The target is a transporter from Flavobacteriaceae, possibly a single domain of it.

Target sequence: MKRDITDAKDNFENRLKVFQLREQNVITATNNYNGSNERYKLGQITSVKLRQAQLNLLNAKTSKNLAKYNAKLAESQLLQLIGQLLHT

Starting antibody Fv, numbered sequentially along each chain: VH: QVQLVQSGAEVKKPGASVKLSCKASGYTLASPRIHWVRQAPGQSLEWLGWISTLNDFTQYSQKFQDRVTITRDTSARTSYMELSSLRSGDTAVYFCARDGWFFLKGYFGYWGKGTLVTVSS VL: DIQMTQSPDSLAVSLGERATINCKSSQSLLDEGDEDDKLAWYQQKPGQPPKVLIYWASTRASGVPDRFSASGSGTDFTLTISSLQAADVAVYYCHQSLLGRWTFGQGTKVEIK

Predicted starting complex, target first:
Amino acid sequence: MKRDITDAKDNFENRLKVFQLREQNVITATNNYNGSNERYKLGQITSVKLRQAQLNLLNAKTSKNLAKYNAKLAESQLLQLIGQLLHT
Amino acid sequence: QVQLVQSGAEVKKPGASVKLSCKASGYTLASPRIHWVRQAPGQSLEWLGWISTLNDFTQYSQKFQDRVTITRDTSARTSYMELSSLRSGDTAVYFCARDGWFFLKGYFGYWGKGTLVTVSS
Amino acid sequence: DIQMTQSPDSLAVSLGERATINCKSSQSLLDEGDEDDKLAWYQQKPGQPPKVLIYWASTRASGVPDRFSASGSGTDFTLTISSLQAADVAVYYCHQSLLGRWTFGQGTKVEIK
Repeated sequence: MKRDITDAKDNFENRLKVFQLREQNVITATNNYNGSNERYKLGQITSVKLRQAQLNLLNAKTSKNLAKYNAKLAESQLLQLIGQLLHT
Repeated sequence: QVQLVQSGAEVKKPGASVKLSCKASGYTLASPRIHWVRQAPGQSLEWLGWISTLNDFTQYSQKFQDRVTITRDTSARTSYMELSSLRSGDTAVYFCARDGWFFLKGYFGYWGKGTLVTVSS
Repeated sequence: DIQMTQSPDSLAVSLGERATINCKSSQSLLDEGDEDDKLAWYQQKPGQPPKVLIYWASTRASGVPDRFSASGSGTDFTLTISSLQAADVAVYYCHQSLLGRWTFGQGTKVEIK
């Protein structure tokens, strides 16, 4: 029982670490897309380069959403083991 | 029960730096971020940033990113916030805060009592 | 950066009457991944840190009286106190938590008329 709770806590913390990294990647990709969009409007880059920035942003958002789901699942599993339901 | 104990009030001159501390106690479930928020007298709340208790990643407000540094000492269960190049507008109560039970709810569930920093010539 | 604007800056309401506070964000707070609006409401009394009332735009936090309710989505959000009590005199803040950079509204002071 104590080992099972420790393992679930470690898994939750690992999922949180991945989520935090993916969240930062979305921020970075958003800044890059906004910069690329401004340069595109000024004729400084091609539509192909802008589309690459758009795809990178989409991929970053998708990775963040998956990491968040995995963190929520791990949190629910941990809370089930320690017998706490829904309230803080 | 989570308790966040903050360091005592400080008086600083313009141009100096201040380093505040926030110690967590009584908490066993992961709360992965320690946040710092300030409030000037009679003014609104301003978020300064957070540090992850899991991997020491930080994220800072764009307004403060050039002047704020958030660190922690894992062995002491303490986070530090250092604000440099102080000016009179930095006079405020500085709070530390941690997420509530359900981390992904995106709200501050546990707050310190705050530390007053006064910047005066 | 996402800007959060509250209205009004202050309001005075008679005991037992309804108080309504609005909050607007400069961009949508809907998290497409879990379809929750990342908007919370806080109450702060003098000399105290803030206390959460509402999260995910409309979900009441544990221990918060049911006279507090909230609604809204996207960019427009509302906090309502259905029957104001003396204990509700405070400053109320909206707060966005989208994408790891968090911002607060400027606050709304609620007083008894």

All structures and binding effects described here are computed, and none has been measured.

The first variant is VH S52V + F57E + L104D with VL G33V. In the starting design, which serves as the reference, VH S52 hydrogen-bonds to target Q20, VH F57 rests on target L21, and VH L104 lies against target F19, A71 and K72. VL G33 grazes target N65. Predicted binding goes down, and the mutations are dropped. No reliable pose emerges, but placing carboxylates against nonpolar surfaces is a plausible cost.

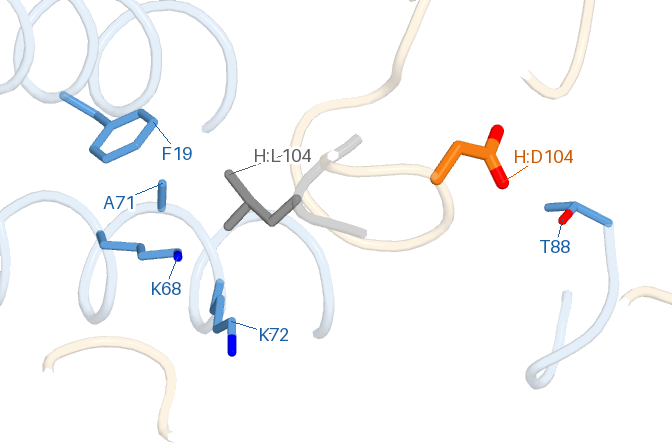
VH L104D overlaid on the reference pose near target F19, A71 and K72, with the old side chain gray, the new one orange and target residues blue. Dashes in these pictures mark polar contacts in a single prediction; a bond that most other predictions lack is treated as absent in the text.

VL G100K changes a CDR-L3 glycine that just reaches target E23. The variant is predicted to associate less readily than the reference and is set aside. Its placement is uncertain. Although lysine could in principle pair with the glutamate, there may be too little room for a long side chain.

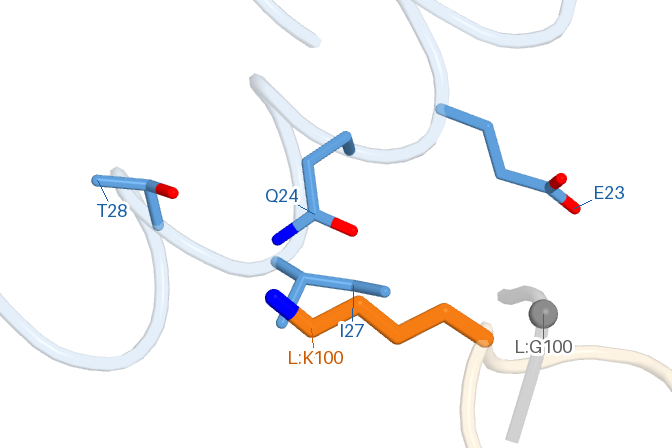
VL G100K overlaid on the reference pose beside target E23, Q24 and I27.

Next comes VH S52R + L104Y with VL G33S + S62Y. The two VH residues supply the hydrogen bond to target Q20 and packing around target F19. VL G33 skims target N65, and VL S62 has no stable partner. With these mutations in place, predicted binding falls, so the reference stands. The new contacts cannot be assigned, though two larger VH side chains may crowd the interface.

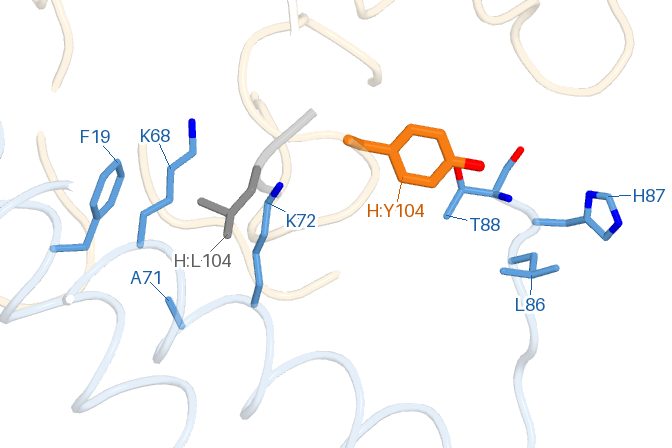
VH L104Y overlaid on the reference pose near target F19, K68, A71 and K72.

VH R33S + L54E + W101Q with VL D31A alters both ionic and nonpolar contacts. VH R33 forms a salt bridge with target E23, as VL D31 does with target K64 and K68. VH L54 covers target E13, L16 and K17, while VH W101 brushes target E75, L79 and I82. The set appears inconsequential for modelled binding and is not kept. The binder shifts, and of the new residues only VH E54 holds a contact, with target K17. Hydrogen bonds to target Q20 and Q24 and packing on V26 disappear, while VH L29, A30 and P32 settle onto target F12, L16 and Q20, respectively. This new packing may offset the losses.

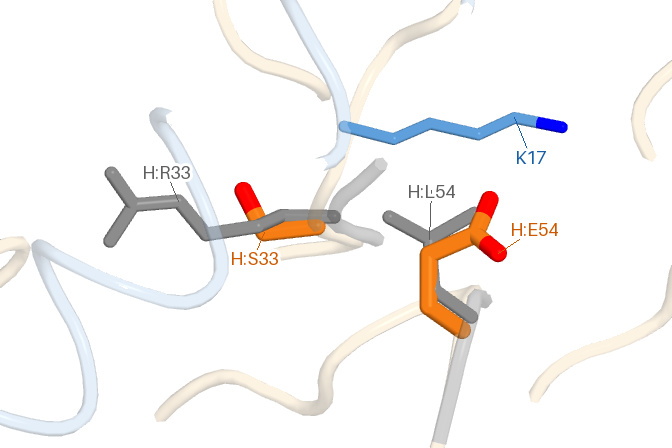
VH L54E + R33S with target K17, the reference binder overlaid on the variant's pose.

In VH L29M + P32V + R33I with VL D36L, the original VH residues meet target L78, L16 and E23, respectively, and VL D36 makes no lasting contact. Once these mutations are introduced, the Fv is expected to bind more weakly, and they are discarded. No dependable pose is available. Losing the salt bridge may contribute, but the previous variant lost it without a net penalty.

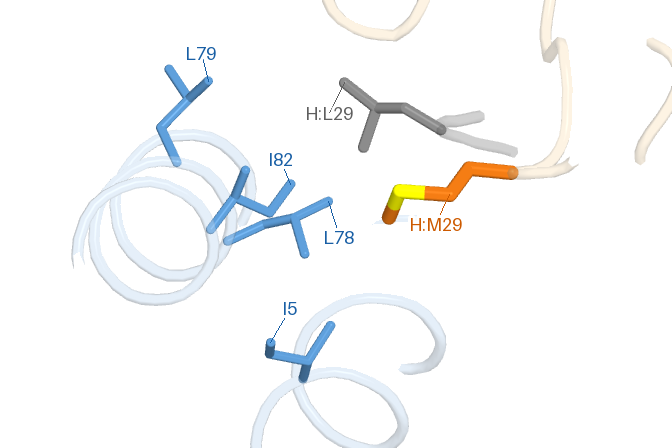
VH L29M near target I5, L78, L79 and I82.

VL D31L + G33L + L99M + R101N changes only the light chain. VL D31 pairs with target K64 and K68, VL L99 sits on target V26, and VL G33 and R101 lightly touch target N65 and I27. Computationally, the variant binds less well than the reference, which is retained. Its geometry is unresolved, so the loss cannot be traced to any one mutation.

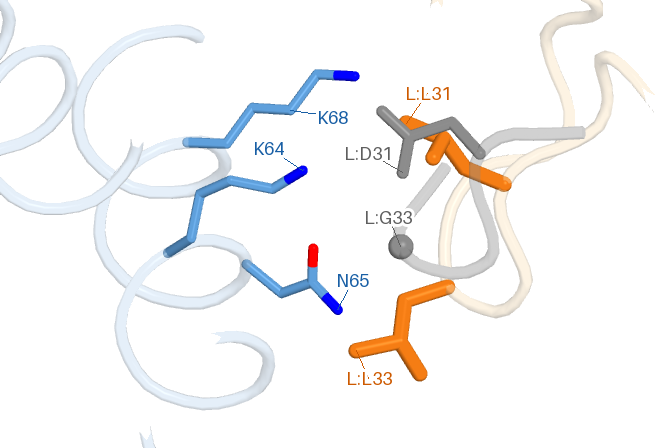
VL D31L + G33L beside target K64, N65 and K68.

VL L99I swaps the leucine on target V26 for its isomer. Predicted binding is down, and leucine stays. There is no trustworthy pose to inspect, but the two residues are similarly hydrophobic, which points to shape. Isoleucine branches closer to the backbone and may fit this loop poorly.

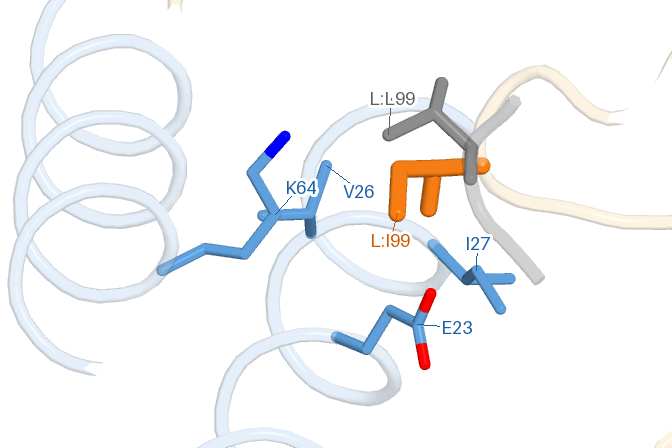
VL L99I among target E23, V26, I27 and K64.

VL S62R replaces a CDR-L2 serine that has no consistent contact with the target. This variant is predicted to associate about as readily as the reference and is not adopted. The arginine also finds no partner, which probably explains the indifference.

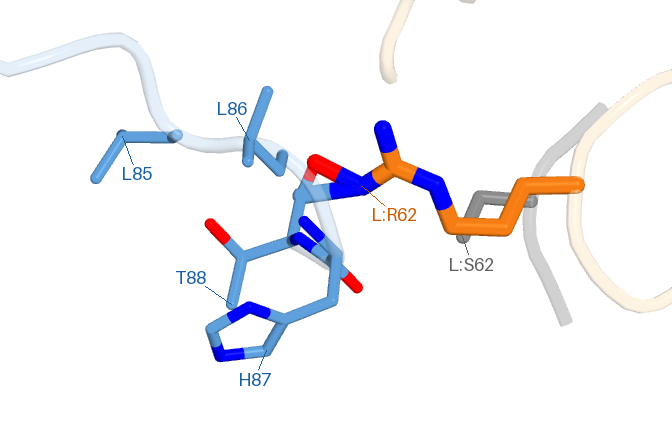
VL S62R with target L85, L86, H87 and T88.

VH W50R changes a CDR-H2 residue that likewise lacks a steady target contact. With arginine in place, computed binding falls, so tryptophan remains. The pose is uncertain, and direct contacts do not explain the result. The large ring may support the neighboring binding loops.

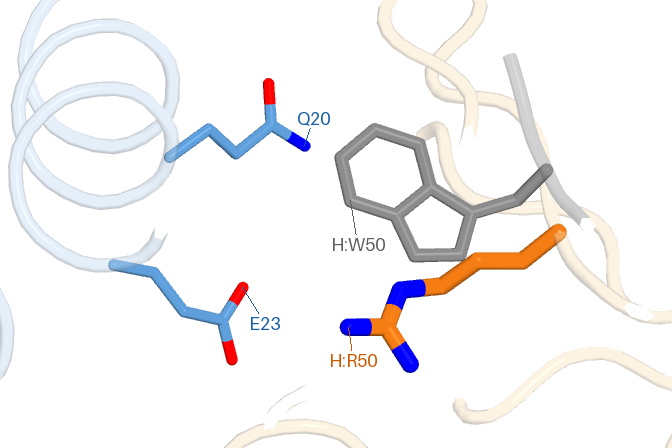
VH W50R near target Q20 and E23.

VH R33L + S52N + W101Q with VL D31E touches several polar anchors. VH R33 and S52 engage target E23 and Q20, VH W101 grazes target E75, L79 and I82, and VL D31 bridges target K64 and K68. The combination appears strongly unfavorable to predicted binding and is rejected. No clear arrangement emerges. Disturbing these anchors together may be the cause, although their separate effects are unknown.

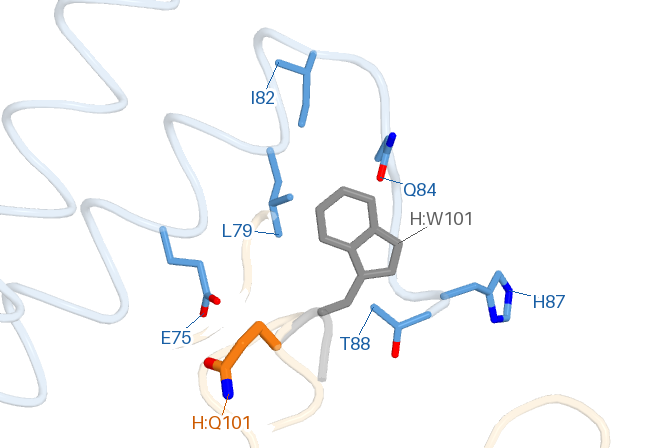
VH W101Q overlaid on the reference pose near target E75, L79 and I82.

VH F57L puts a smaller, aliphatic side chain in place of the ring resting on target L21. Once it is introduced, the Fv is predicted to bind much more tightly, and this variant becomes the reference. VH L57 now lies against target Q20, L21 and Q24. Elsewhere, VL R101 gains packing on target I27, while VH L29 leaves target L78. Leucine probably nests between these helical side chains better than a flat ring, letting the binder settle along the helix.

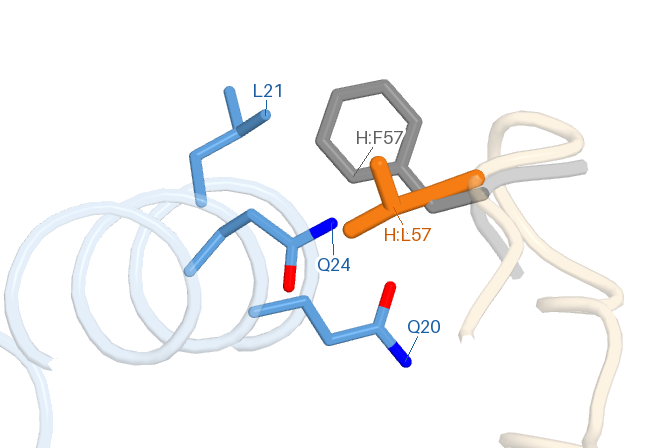
VH F57L beside target Q20, L21 and Q24.

On this background comes VH P32Q + W101F + F102Y with VL L99W. In the reference, the VH P32 backbone hydrogen-bonds to target Q20, VH W101 covers target F12, E75 and L78, and VH F102 skims target E75. VL L99 rests on target V26 and I27. Computed binding compares unfavorably with the reference, and the set is dropped. VH Q32 meets target L16 and VL W99 meets target V26 and K61, but VH F101 and Y102 make only glancing contacts, and VH L57 loses target L21. Looser packing is a likely cause.

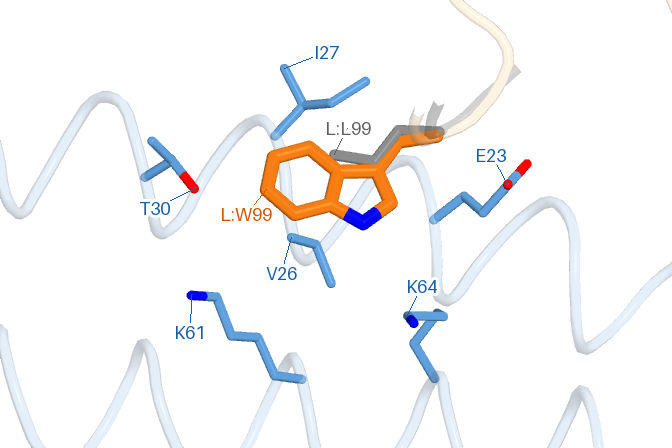
VL L99W near target V26, I27, K61 and K64.

VH L54R + N55R + T58R + F102Y brings three arginines into CDR-H2. Beforehand, VH L54 spans target E13, L16 and K17, VH N55 leans on target K17, the VH T58 backbone hydrogen-bonds to target Q24, and VH F102 brushes target E75. Predicted binding is sharply down, leaving the reference unchanged. In a shifted pose, VH R54 hydrogen-bonds to target N14, while the other new arginines find little to hold. VH Y102 engages target L16, F19 and E75, but VH R33 loses target E23, and VH S52 and L57 lose their hold on target Q20. The clustered bulk and charge may displace the loop.

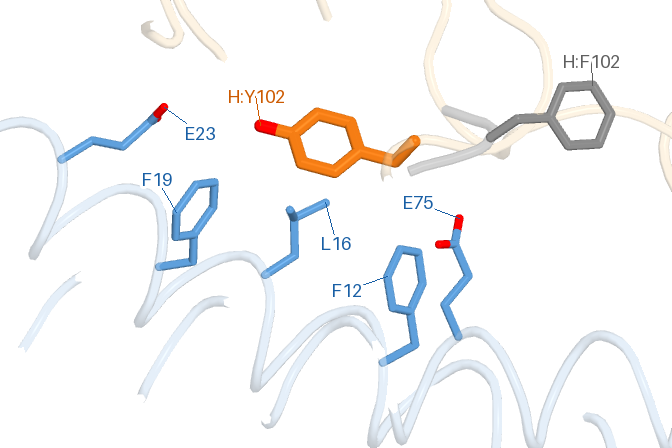
VH F102Y among target F12, L16, F19 and E75.

VH K105L with VL E32D + D36K + R101L changes four charged residues. VH K105 and VL D36 have no stable target partners, VL E32 forms a salt bridge with target K61, and VL R101 lies on target I27. The variant is predicted to associate more readily and becomes the reference, with all four mutations carried forward. VH L105 reaches target L79, while VL D32 pairs with target K64 and hydrogen-bonds to N65. VL L101 keeps target I27, and VL K36 remains free. VH F102 also gains packing on target E75, as does VL L99 on target K64. Matching leucines to nonpolar surfaces and repositioning the carboxylate may both help, but neither effect is isolated.

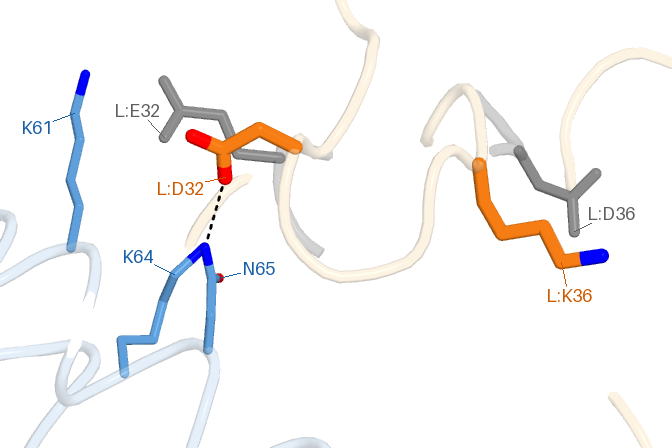
VL E32D + D36K with target K61, K64 and N65.

VL G100A adds a methyl group to the glycine bordering target E23. Modelled binding stays about level, and glycine is kept. Alanine makes the same faint contact, while VL L99 loses target K64. Together with the earlier lysine result, this suggests room for a small side chain but little to gain from one.

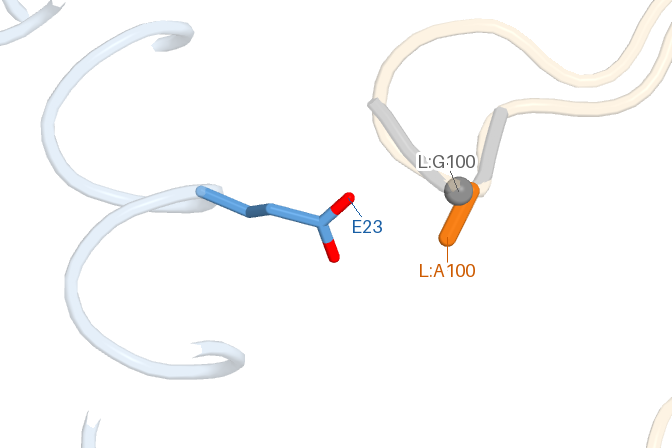
VL G100A beside target E23.

VH L54R + F103H + L104W is combined with VL K38D. VH L54 covers target E13, L16 and K17. VH F103 nestles among target F12, L16, F19, K68, A71, K72 and E75, VH L104 lies on target E75, S76 and L79, and both backbones hydrogen-bond to that glutamate. VL K38 sits near the like charge of target K68. The set seems highly unfavorable to computed binding and is discarded. VH R54 retains target E13 and L16, and VH W104 moves onto target L16, F19, K68 and K72 while bonding to E75. However, VH H103 only grazes target E75, and VL D38 finds no partner. Losing the phenylalanine's broad packing probably outweighs any relief of charge repulsion.

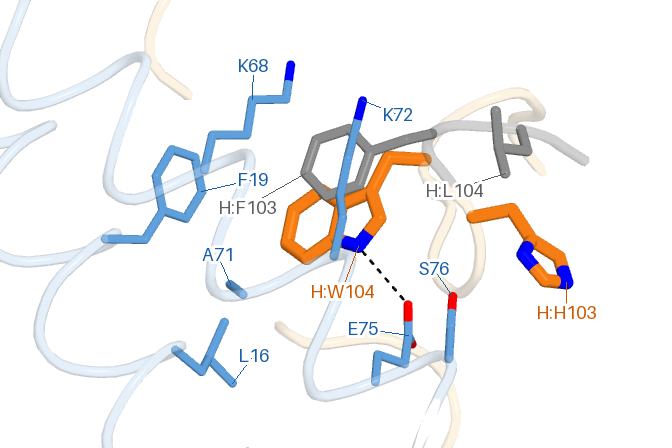
VH L104W + F103H near target L16, F19, K72 and E75, the reference binder overlaid on the variant's pose.

VH G106K alters a CDR-H3 glycine with no lasting target contact. The Fv is expected to bind neither more tightly nor more weakly, so the reference stands. The lysine also stays clear of the target, presumably facing solvent.

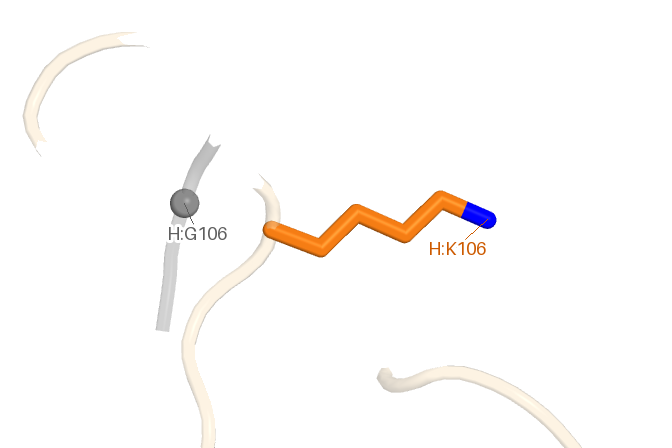
VH G106K, with no target residue near enough to be drawn.

In VH P32K + Q59Y + F102Y + F103D, the original proline lightly touches target L16 and Q20, and the glutamine hydrogen-bonds to target Q24. VH F102 rests on target F12 and E75, and VH F103 fills the broad site around target F19 and A71. Computationally, the variant binds far less well and is not kept. VH K32 gains target F19, Q20 and a salt bridge to E23, and VH Y59 meets target I27. Yet VH Y102 and D103 disengage, and VH L57 and T58 lose target Q24. The new contacts apparently cannot repay the lost aromatic packing and hydrogen bonds.

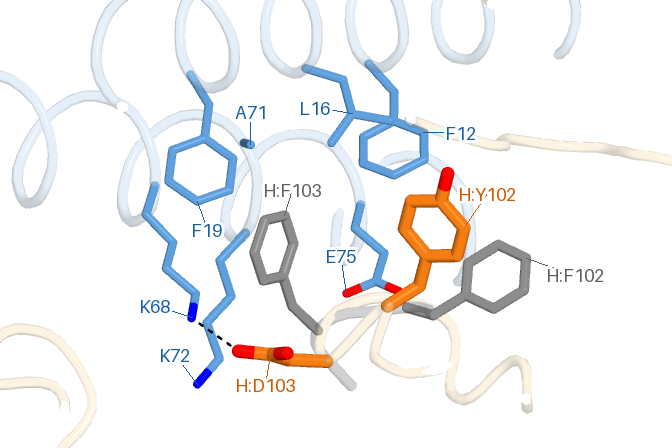
VH F103D + F102Y among target F12, L16, F19, A71 and E75.

The best design overall carries VH F57L + K105L with VL E32D + D36K + R101L. It is predicted to bind far better than the starting design, with moderate confidence in its modelled interface.

Final sequence: VH: QVQLVQSGAEVKKPGASVKLSCKASGYTLASPRIHWVRQAPGQSLEWLGWISTLNDLTQYSQKFQDRVTITRDTSARTSYMELSSLRSGDTAVYFCARDGWFFLLGYFGYWGKGTLVTVSS VL: DIQMTQSPDSLAVSLGERATINCKSSQSLLDDGDEKDKLAWYQQKPGQPPKVLIYWASTRASGVPDRFSASGSGTDFTLTISSLQAADVAVYYCHQSLLGLWTFGQGTKVEIK

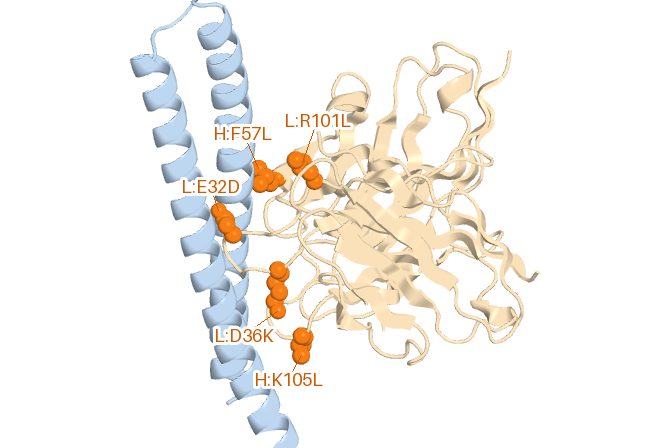
The whole final complex, with the target pale blue, the binder pale orange and side chains that differ from the start as orange spheres.

Against this helical target, the predictions favor well-fitted nonpolar side chains bordered by polar anchors. The clearest preferences, each isolated by a single mutation, are leucine over phenylalanine at VH 57, against target Q20, L21 and Q24, and leucine over isoleucine at VL 99, against target V26. In CDR-H3, the favored design places aromatic VH W101, F102 and F103 on the patch around target F12, L16 and F19, with VH L104 and L105 on target L79. Leucines at VH 54 and VL 101 cover target L16 and I27. Around this packing, VH R33 pairs with target E23, VH S52 and Q59 hydrogen-bond to target Q20 and Q24, and aspartates at VL 31, 32 and 34 face target K64 and K68. Support for these other positions comes from modelled contacts and combined mutations, so it is less direct.

The predictions favor keeping VL 100 small and VH W50 intact, and they show no gain from positive charge at VL 62 or VH 106. They disfavor combinations that crowd CDR-H2 with arginines or replace VH F103 with a polar or charged residue.